# Changing a nanobody against a RelE/ParE family toxin

A lone tryptophan sits in one helix of our target, a type II toxin-antitoxin system RelE/ParE family toxin from Hyphomicrobiales. The binder is a nanobody, and each variant changes the current lead, the best design so far. All structures and binding effects here are computed, and only experiments could confirm them.

Target sequence: MTLKLKVRTSAQNDLLEIWRFVAVNDADAADRLLDRIDKVFAMLADHALAGRARPELGAGVRSFPTGSYIVFYRYDDGGTIDVVRVLSGFLDFGDDDFL

Starting nanobody: QVQLVESGGGLVQAGGSLRLSCAASGRTFSIYAMGWFRQAPGKEREIVGAITWDTGIEYYADSVRGRVTISRDYAQNTVYLQMNSLKPEDTAVYYCAALTIKGILAALRIRKYDYWGQGTQVTVSS

Computed backbone of the complex, before any changes:
């Protein structure tokens, strides 16, 4: 059963910044990157537990890597997947990034 | 083919509100998402907001976040853009666009939109 997936404002902003960063040199590559992330979102909607549990970042938080980026989402027994952030795997992040 | 017709534009005073409508016709079953874009004089066309049909995901540009709401009337194949607390910098031609390519994130990318309306002028006076 496919779950309802929402993309939080913070994640929307992350994705636009990722697109802009990659598109400086290659807009087609930026589009392909977002297409791959889109497929990850579709997969998570079908397999909400596929990501690694990250309780240190907050209740219900999970992460799923894709290339150089990590998709952070929240899932609980409510049946909705909430994509919270999409961050570079090279960045340090903590609890404040997920408020 | 999909045809899009915007309406609801006009002159409004700063601080006011305006509701734009976009009626879709033709092969509307192929629409995956609808977006609102705007182009101010001398500027590039930019996203204002978008909504996906199947997942209900809403997107808003930072410049309008908190002041606009996008919604859909499924029975009439119409999307709306409710704009509140309007500022002179919101003055632009507003365009409705339809995305027929599947992809949650495609709705963020102007380059992916296949069909466009003619535009409706919104002018915000001080």
């Amino acid at each position: 059963m496919t779950l309802k997936l929402k993309v939080r404002t913070s994640a929307q902003n992350d994705l636009l910044e990722i697109w802009r960063f990659v598109a400086v040199n290659d807009a087609d590559a930026a589009d392909r990157l977002l297409d791959r992330i889109d497929k990850v979102f579709a997969m998570l909607a079908d397999h909400a537990l596929a990501g690694r549990a990250r309780p240190e970042l907050g209740a219900g938080v999970r992460s799923f890597p894709t290339g150089s980026y990590i998709v952070f989402y929240r899932y609980d027994d409510g049946g909705t997947i909430d994509v919270v952030r999409v961050l570079s795997g090279f960045l340090d992040f903590g609890d404040d990034d997920f408020l | 083919q999909v045809q899009l017709v915007e309406s609801g534009g006009g002159l409004v005073q700063a601080g006011g509100s305006l509701r734009l409508s976009c009626a879709a016709s033709g092969r509307t079953f192929s629409i995956y998402a609808m977006g609102w874009f705007r182009q101010a004089p001398g500027k590039e066309r930019e996203i204002v907001g978008a909504i996906t049909w199947d997942t209900g995901i809403e997107y808003y540009a930072d410049s309008v976040r908190g002041r606009v709401t996008i919604s859909r009337d499924y029975a009439q194949n119409t999307v709306y853009l409710q704009m509140n607390s309007l500022k002179p910098e919101d003055t632009a031609v507003y365009y409705c666009a339809a995305l027929t390519i599947k992809g949650i994130l495609a709705a963020l990318r102007i380059r992916k939109y296949d069909y466009w309306g003619q535009g409706t002028q919104v002018t915000v006076s001080s």

Residues are numbered sequentially along each chain, without an antibody numbering scheme.

## Asparagine in place of Ile104, phenylalanine in place of Leu105

Both changes fall in CDR3, the nanobody's third binding loop. The starting design has no reliable placement on the target, so the old residues' contacts are unknown.

The pair is predicted to be harmful. The variant's placement is also uncertain, leaving no contacts to explain why.

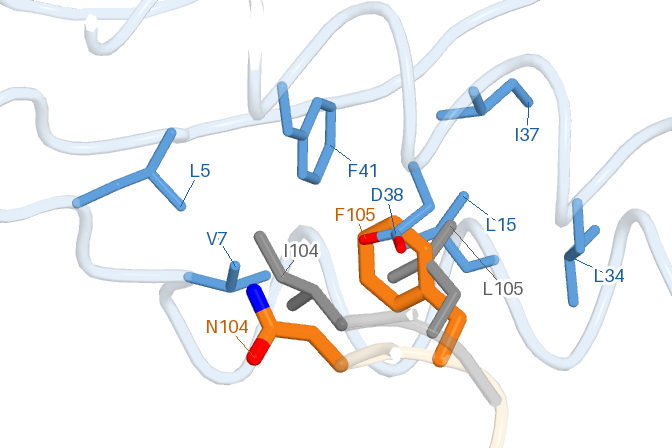
Asn104 and Phe105 (orange) replace the old side chains (gray), with target residues including Leu15, Asp38 and Phe41 in blue. Only one of the repeated predictions is pictured each time, with dashes for its possible hydrogen bonds; some don't hold up in repeat predictions, and the text doesn't count them.

## Tyrosine in place of Gly103, isoleucine in place of Leu105

This variant gives a flexible CDR3 glycine a ring and moves the branch point of side chain 105. Neither old residue has known contacts.

It is predicted to bind more weakly, again without a dependable structure to interpret. The starting design remains the current lead.

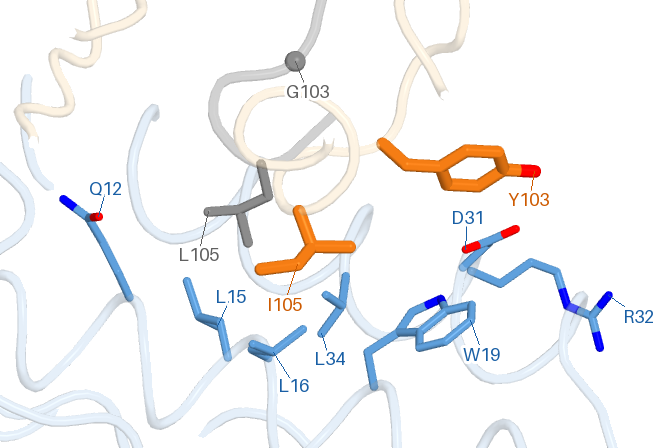
Tyr103 and Ile105 appear with target residues including Leu16, Trp19 and Leu34.

## Threonine in place of Ile101

Here a hydrophobic CDR3 residue, its contacts unknown, becomes smaller and more polar.

The change is predicted to be helpful and is carried forward. Thr101 makes no lasting contact with the target, so any benefit may be indirect, perhaps through loop shape.

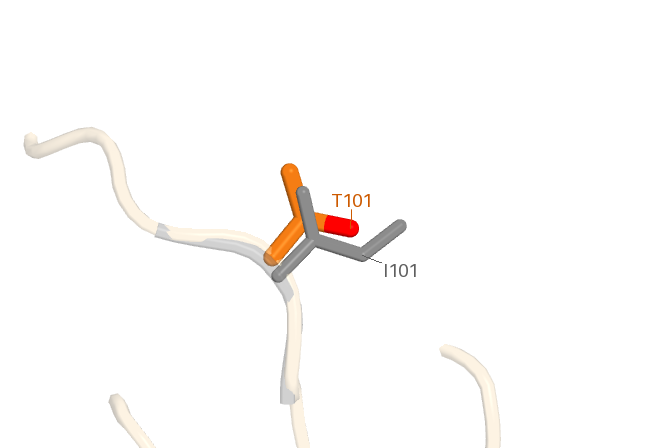
Thr101 replaces isoleucine, with no target residue close enough to draw.

## Valine in place of Leu99, leucine in place of Ile110

Both CDR3 positions stay hydrophobic, and neither old residue touches the target consistently.

The variant is predicted to bind much more tightly and becomes the current lead. Val99 makes no stable contact, but Leu110 rests against target Leu16. Elsewhere, Glu58 gains a backbone hydrogen bond to target Gln12, Tyr59 meets target Leu16, and Ile104 meets target Phe41. In exchange, Leu105, Ala106 and Arg109 lose contacts with target Leu34, Asp38 and Asp31, respectively.

Leucine's shape may let the loop settle better, though neither change is tested alone.

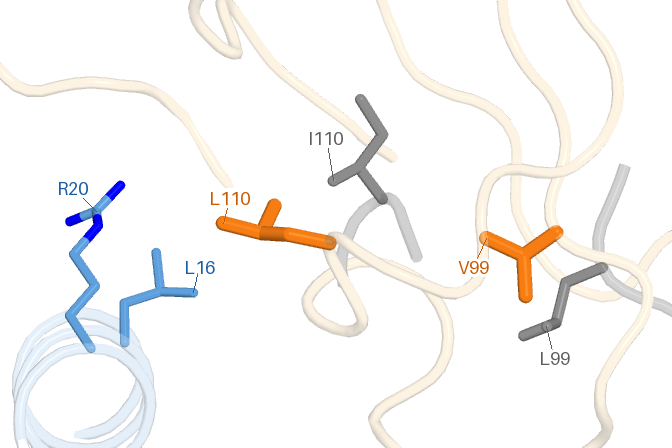
Val99 and Leu110 appear with target Leu16 and Arg20.

## Valine in place of Leu105, aspartate in place of Leu110

Leu105 nestles among target Leu15, Ile37, Asp38 and Phe41, with a backbone hydrogen bond to that aspartate. Leu110 touches target Leu16.

Binding is predicted to be much weaker. The nanobody sits differently, with Val105 against target Leu16, Trp19 and Leu34, and Asp110 without a steady partner. A shorter side chain and a new charge probably suit this hydrophobic surface poorly.

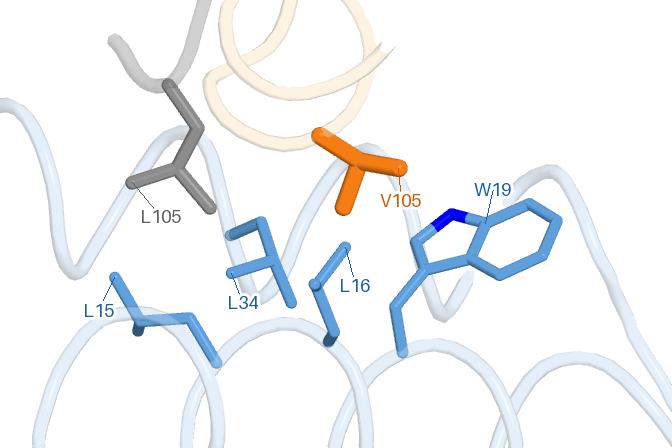
Val105 appears with target Leu15, Leu16, Trp19 and Leu34, with the old binder overlaid on the new pose.

## Phenylalanine in place of Leu105 and Leu108

Two CDR3 leucines become aromatic. Leu105 occupies the patch around target Ile37 and Phe41, while Leu108 lies against target Gln12, Leu15 and Leu16.

Together, the changes are predicted to be very harmful, and no reliable placement emerges. One or both rings may be too bulky.

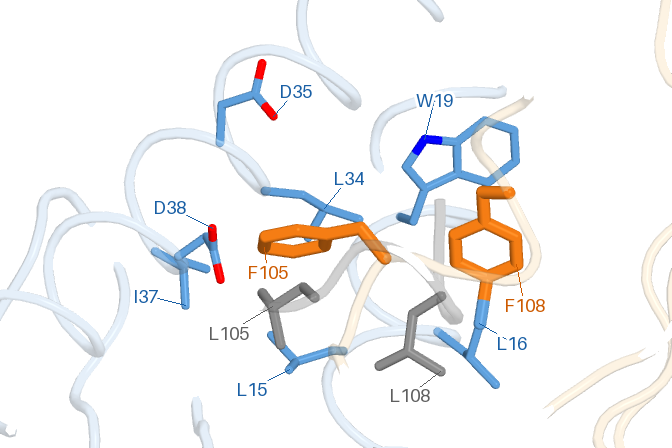
Phe105 and Phe108 appear with target residues including Leu15, Trp19 and Ile37.

## Leucine in place of Tyr59

Tyr59, in the second binding loop, CDR2, leans on target Gln12 and Leu16. Leucine removes its ring and hydroxyl.

This variant is predicted to bind far more weakly. Leu59 touches target Val7 and Gln12 but not Leu16, suggesting that tyrosine's reach matters.

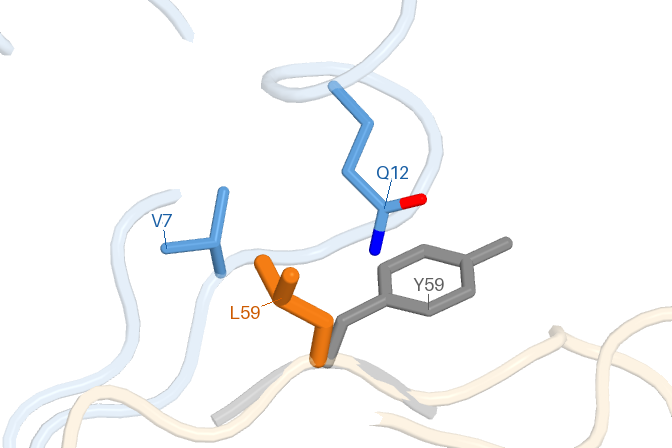
Leu59 appears with target Val7 and Gln12, with the old binder overlaid on the new pose.

## Phenylalanine in place of Tyr59

This change removes only the hydroxyl from the side chain that spans target Gln12 and Leu16.

It is predicted to be harmful. Phe59 touches only target Gln12, and the nanobody's Leu108 loses its contact with that residue. The ring alone seems insufficient, perhaps because the hydroxyl adds reach or helps position it.

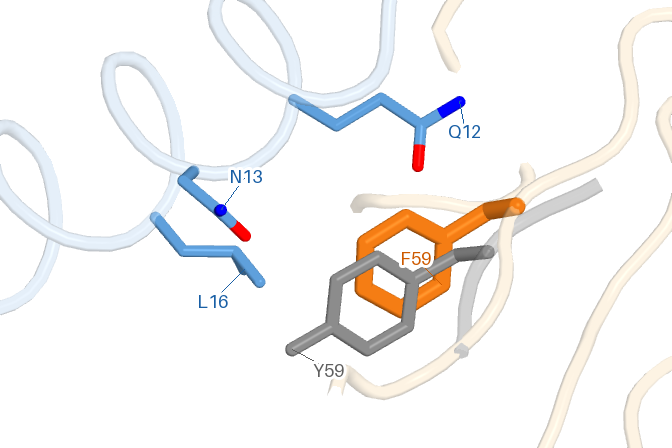
Phe59 replaces tyrosine beside target Gln12, Asn13 and Leu16.

## Leucine in place of Glu58

Glu58 in CDR2 hydrogen-bonds to target Gln12 through its backbone. Leucine trades its charge for a hydrophobic group.

The change is predicted to be harmless but brings no clear gain, so the current lead keeps glutamate. Leu58 makes the same backbone bond, which probably explains the tolerance.

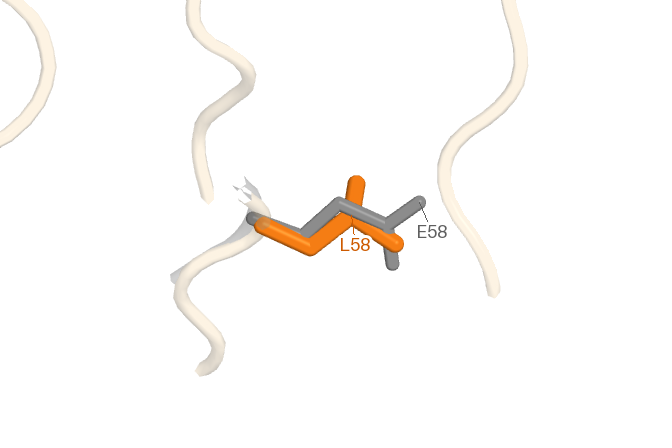
Leu58 replaces glutamate, with no target residue near enough to draw.

## Glutamate in place of Gly103, tyrosine in place of Lys112

These CDR3 residues only graze the target, Gly103 at Asp38 and Lys112 at Asp31.

The pair is predicted to be very harmful, and the placement becomes uncertain. Adding a negative charge and removing a positive one may be costly beside an acidic helix, as may losing glycine's flexibility.

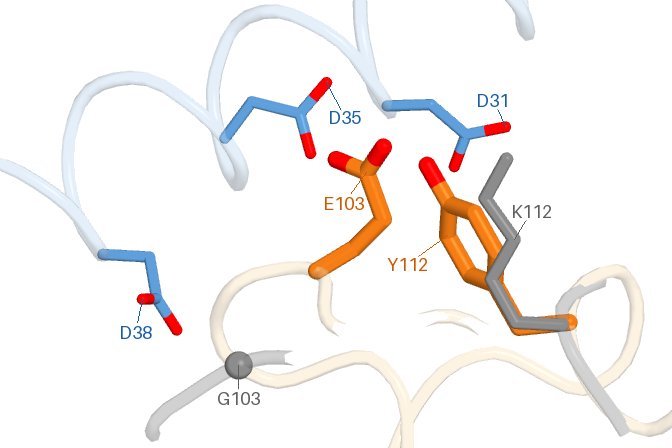
Glu103 and Tyr112 are overlaid on the earlier pose, with target Asp31, Asp35 and Asp38.

## Tryptophan in place of Ile104

Ile104 sits against target Phe41 and Ala42, and its backbone hydrogen-bonds to target Asp38.

With tryptophan there, the nanobody is predicted to bind much more weakly. Trp104 keeps the backbone bond but lies against target Val7 and Gln12. The earlier contacts of Leu105, Ala106 and Arg109 return, while Glu58 loses its bond to target Gln12 and Leu108 leaves target Gln12 and Leu15. The large ring appears to force a less favorable fit.

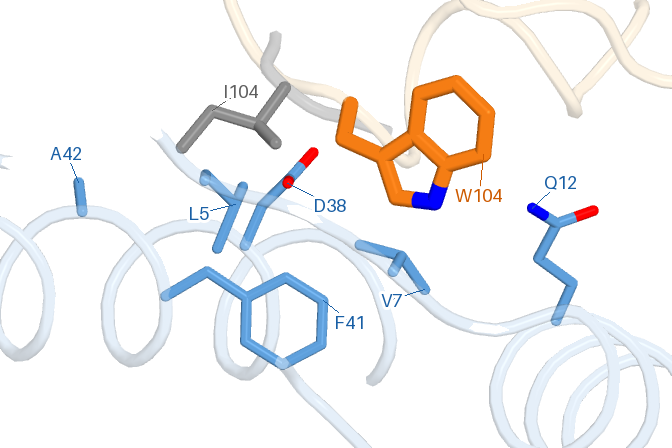
Trp104 appears with target residues including Val7, Gln12, Asp38 and Phe41.

## Tyrosine in place of Ile104, histidine in place of Leu108

Rings with polar groups replace Ile104, which touches target Phe41 and Ala42, and Leu108, which touches target Gln12, Leu15 and Leu16.

Far weaker binding is predicted, with no trustworthy arrangement. These spots may prefer compact hydrophobic side chains, but the two effects cannot be separated.

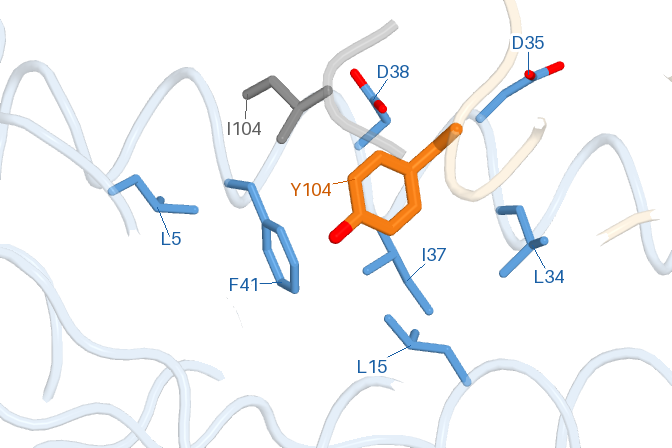
Tyr104 is overlaid on the earlier pose, with target residues including Ile37, Asp38 and Phe41.

## Aspartate in place of Arg109

Arg109 in CDR3 forms a salt bridge with target Asp35, lies along target Leu34 and hydrogen-bonds to the backbone of target Asp31.

Reversing its charge is predicted to be harmful. The nanobody shifts, and Asp109 holds no consistent contact. Aspartate probably lacks the reach and is repelled by the acidic helix.

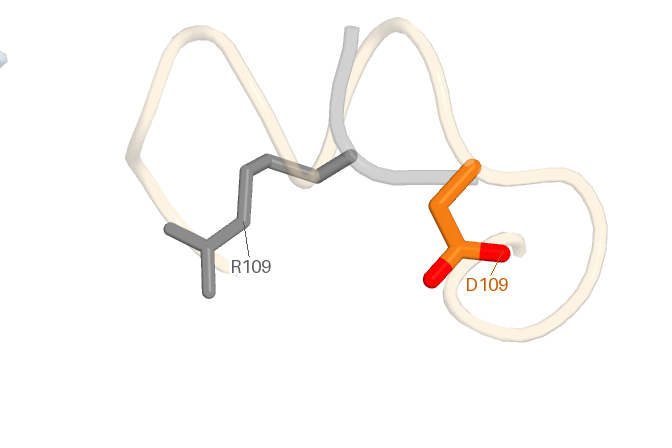
Asp109 appears with the old binder overlaid on the new pose and no target residue in drawing range.

## Isoleucine in place of Tyr59

A branched aliphatic side chain replaces the CDR2 ring that touches target Gln12 and Leu16.

The variant is predicted to bind more weakly. Like Phe59, Ile59 keeps only target Gln12, which Leu108 no longer touches. All three single replacements lose target Leu16, a plausible shared cause, though the contacts do not explain why leucine fares worst.

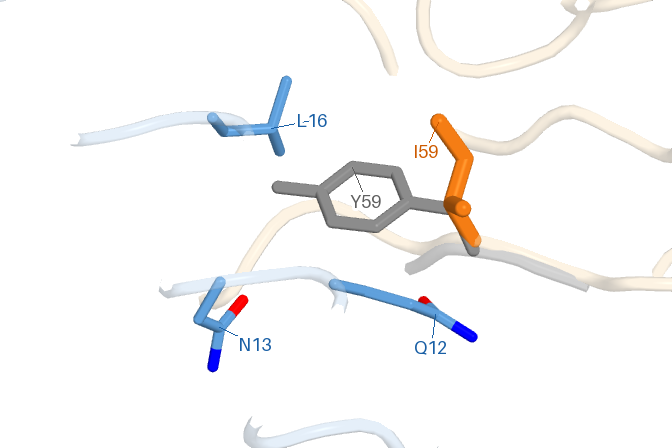
Ile59 replaces tyrosine beside target Gln12, Asn13 and Leu16.

## Serine in place of Tyr59, asparagine in place of Leu110

Tyr59 and Leu110 converge on target Leu16 from different loops, and Tyr59 also touches target Gln12.

Putting small polar residues at both is predicted to be very harmful. No dependable placement remains, possibly because target Leu16 loses much of its hydrophobic cover.

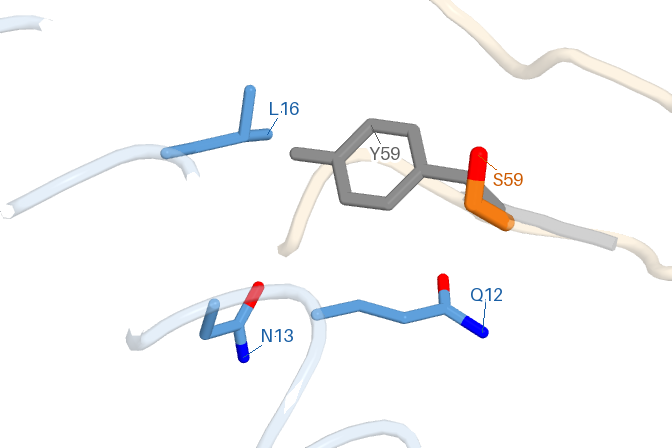
Ser59 is overlaid on the earlier pose, with target Gln12, Asn13 and Leu16.

## Lysine in place of Arg109, valine in place of Arg111

Arg109 pairs with target Asp35. Its CDR3 neighbor Arg111 lies against target Trp19 and Ala27, hydrogen-bonds to that alanine's backbone, and forms salt bridges with target Asp28 and Asp31.

This variant is predicted to bind far more weakly and cannot be placed reliably. Lysine keeps the charge with fewer hydrogen-bond donors, while valine gives up both charge and length. Either could contribute.

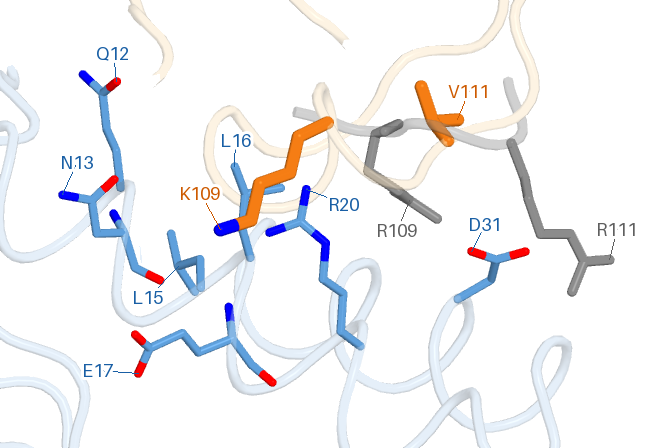
Lys109 and Val111 are overlaid on the earlier pose, with target residues including Leu16, Arg20 and Asp31.

## The resulting design

The best design carries valine in place of Leu99, threonine in place of Ile101 and leucine in place of Ile110. It is predicted to bind much more tightly than the start, with a confidently modelled interface.

Final nanobody: QVQLVESGGGLVQAGGSLRLSCAASGRTFSIYAMGWFRQAPGKEREIVGAITWDTGIEYYADSVRGRVTISRDYAQNTVYLQMNSLKPEDTAVYYCAAVTTKGILAALRLRKYDYWGQGTQVTVSS

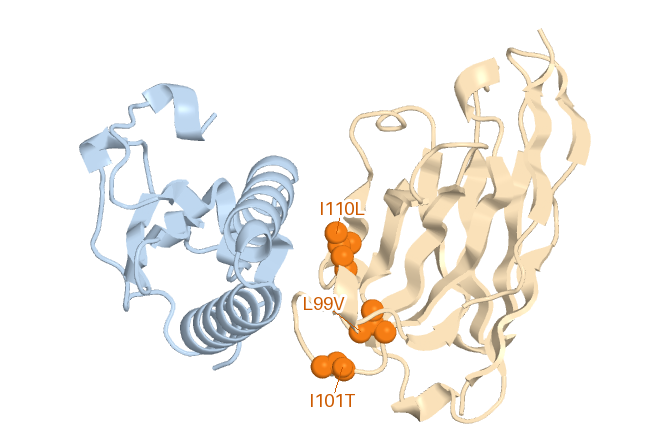
The whole complex shows the target in pale blue, the nanobody in pale orange and the changed side chains as orange spheres.

## What this target wants from a binder

The predictions favor medium-sized hydrophobic side chains in CDR3: Ile104 and Leu105 around target Phe41, and Leu108 and Leu110 around target Leu16. They also favor long, positive side chains beside the acidic helix, with Arg109 reaching target Asp35 and Arg111 spanning target Trp19, Asp28 and Asp31.

In CDR2, Ile57 touches target Val7, and tyrosine is preferred at 59 over every replacement tried. Position 58 contributes through its backbone and tolerates leucine.

The models argue against tryptophan at 104, aspartate at 109 and smaller residues at 59. Rings at 105 or 108, polar residues at 110, larger residues at 103 and losing Arg111 also look unfavorable, though that evidence comes only from paired changes.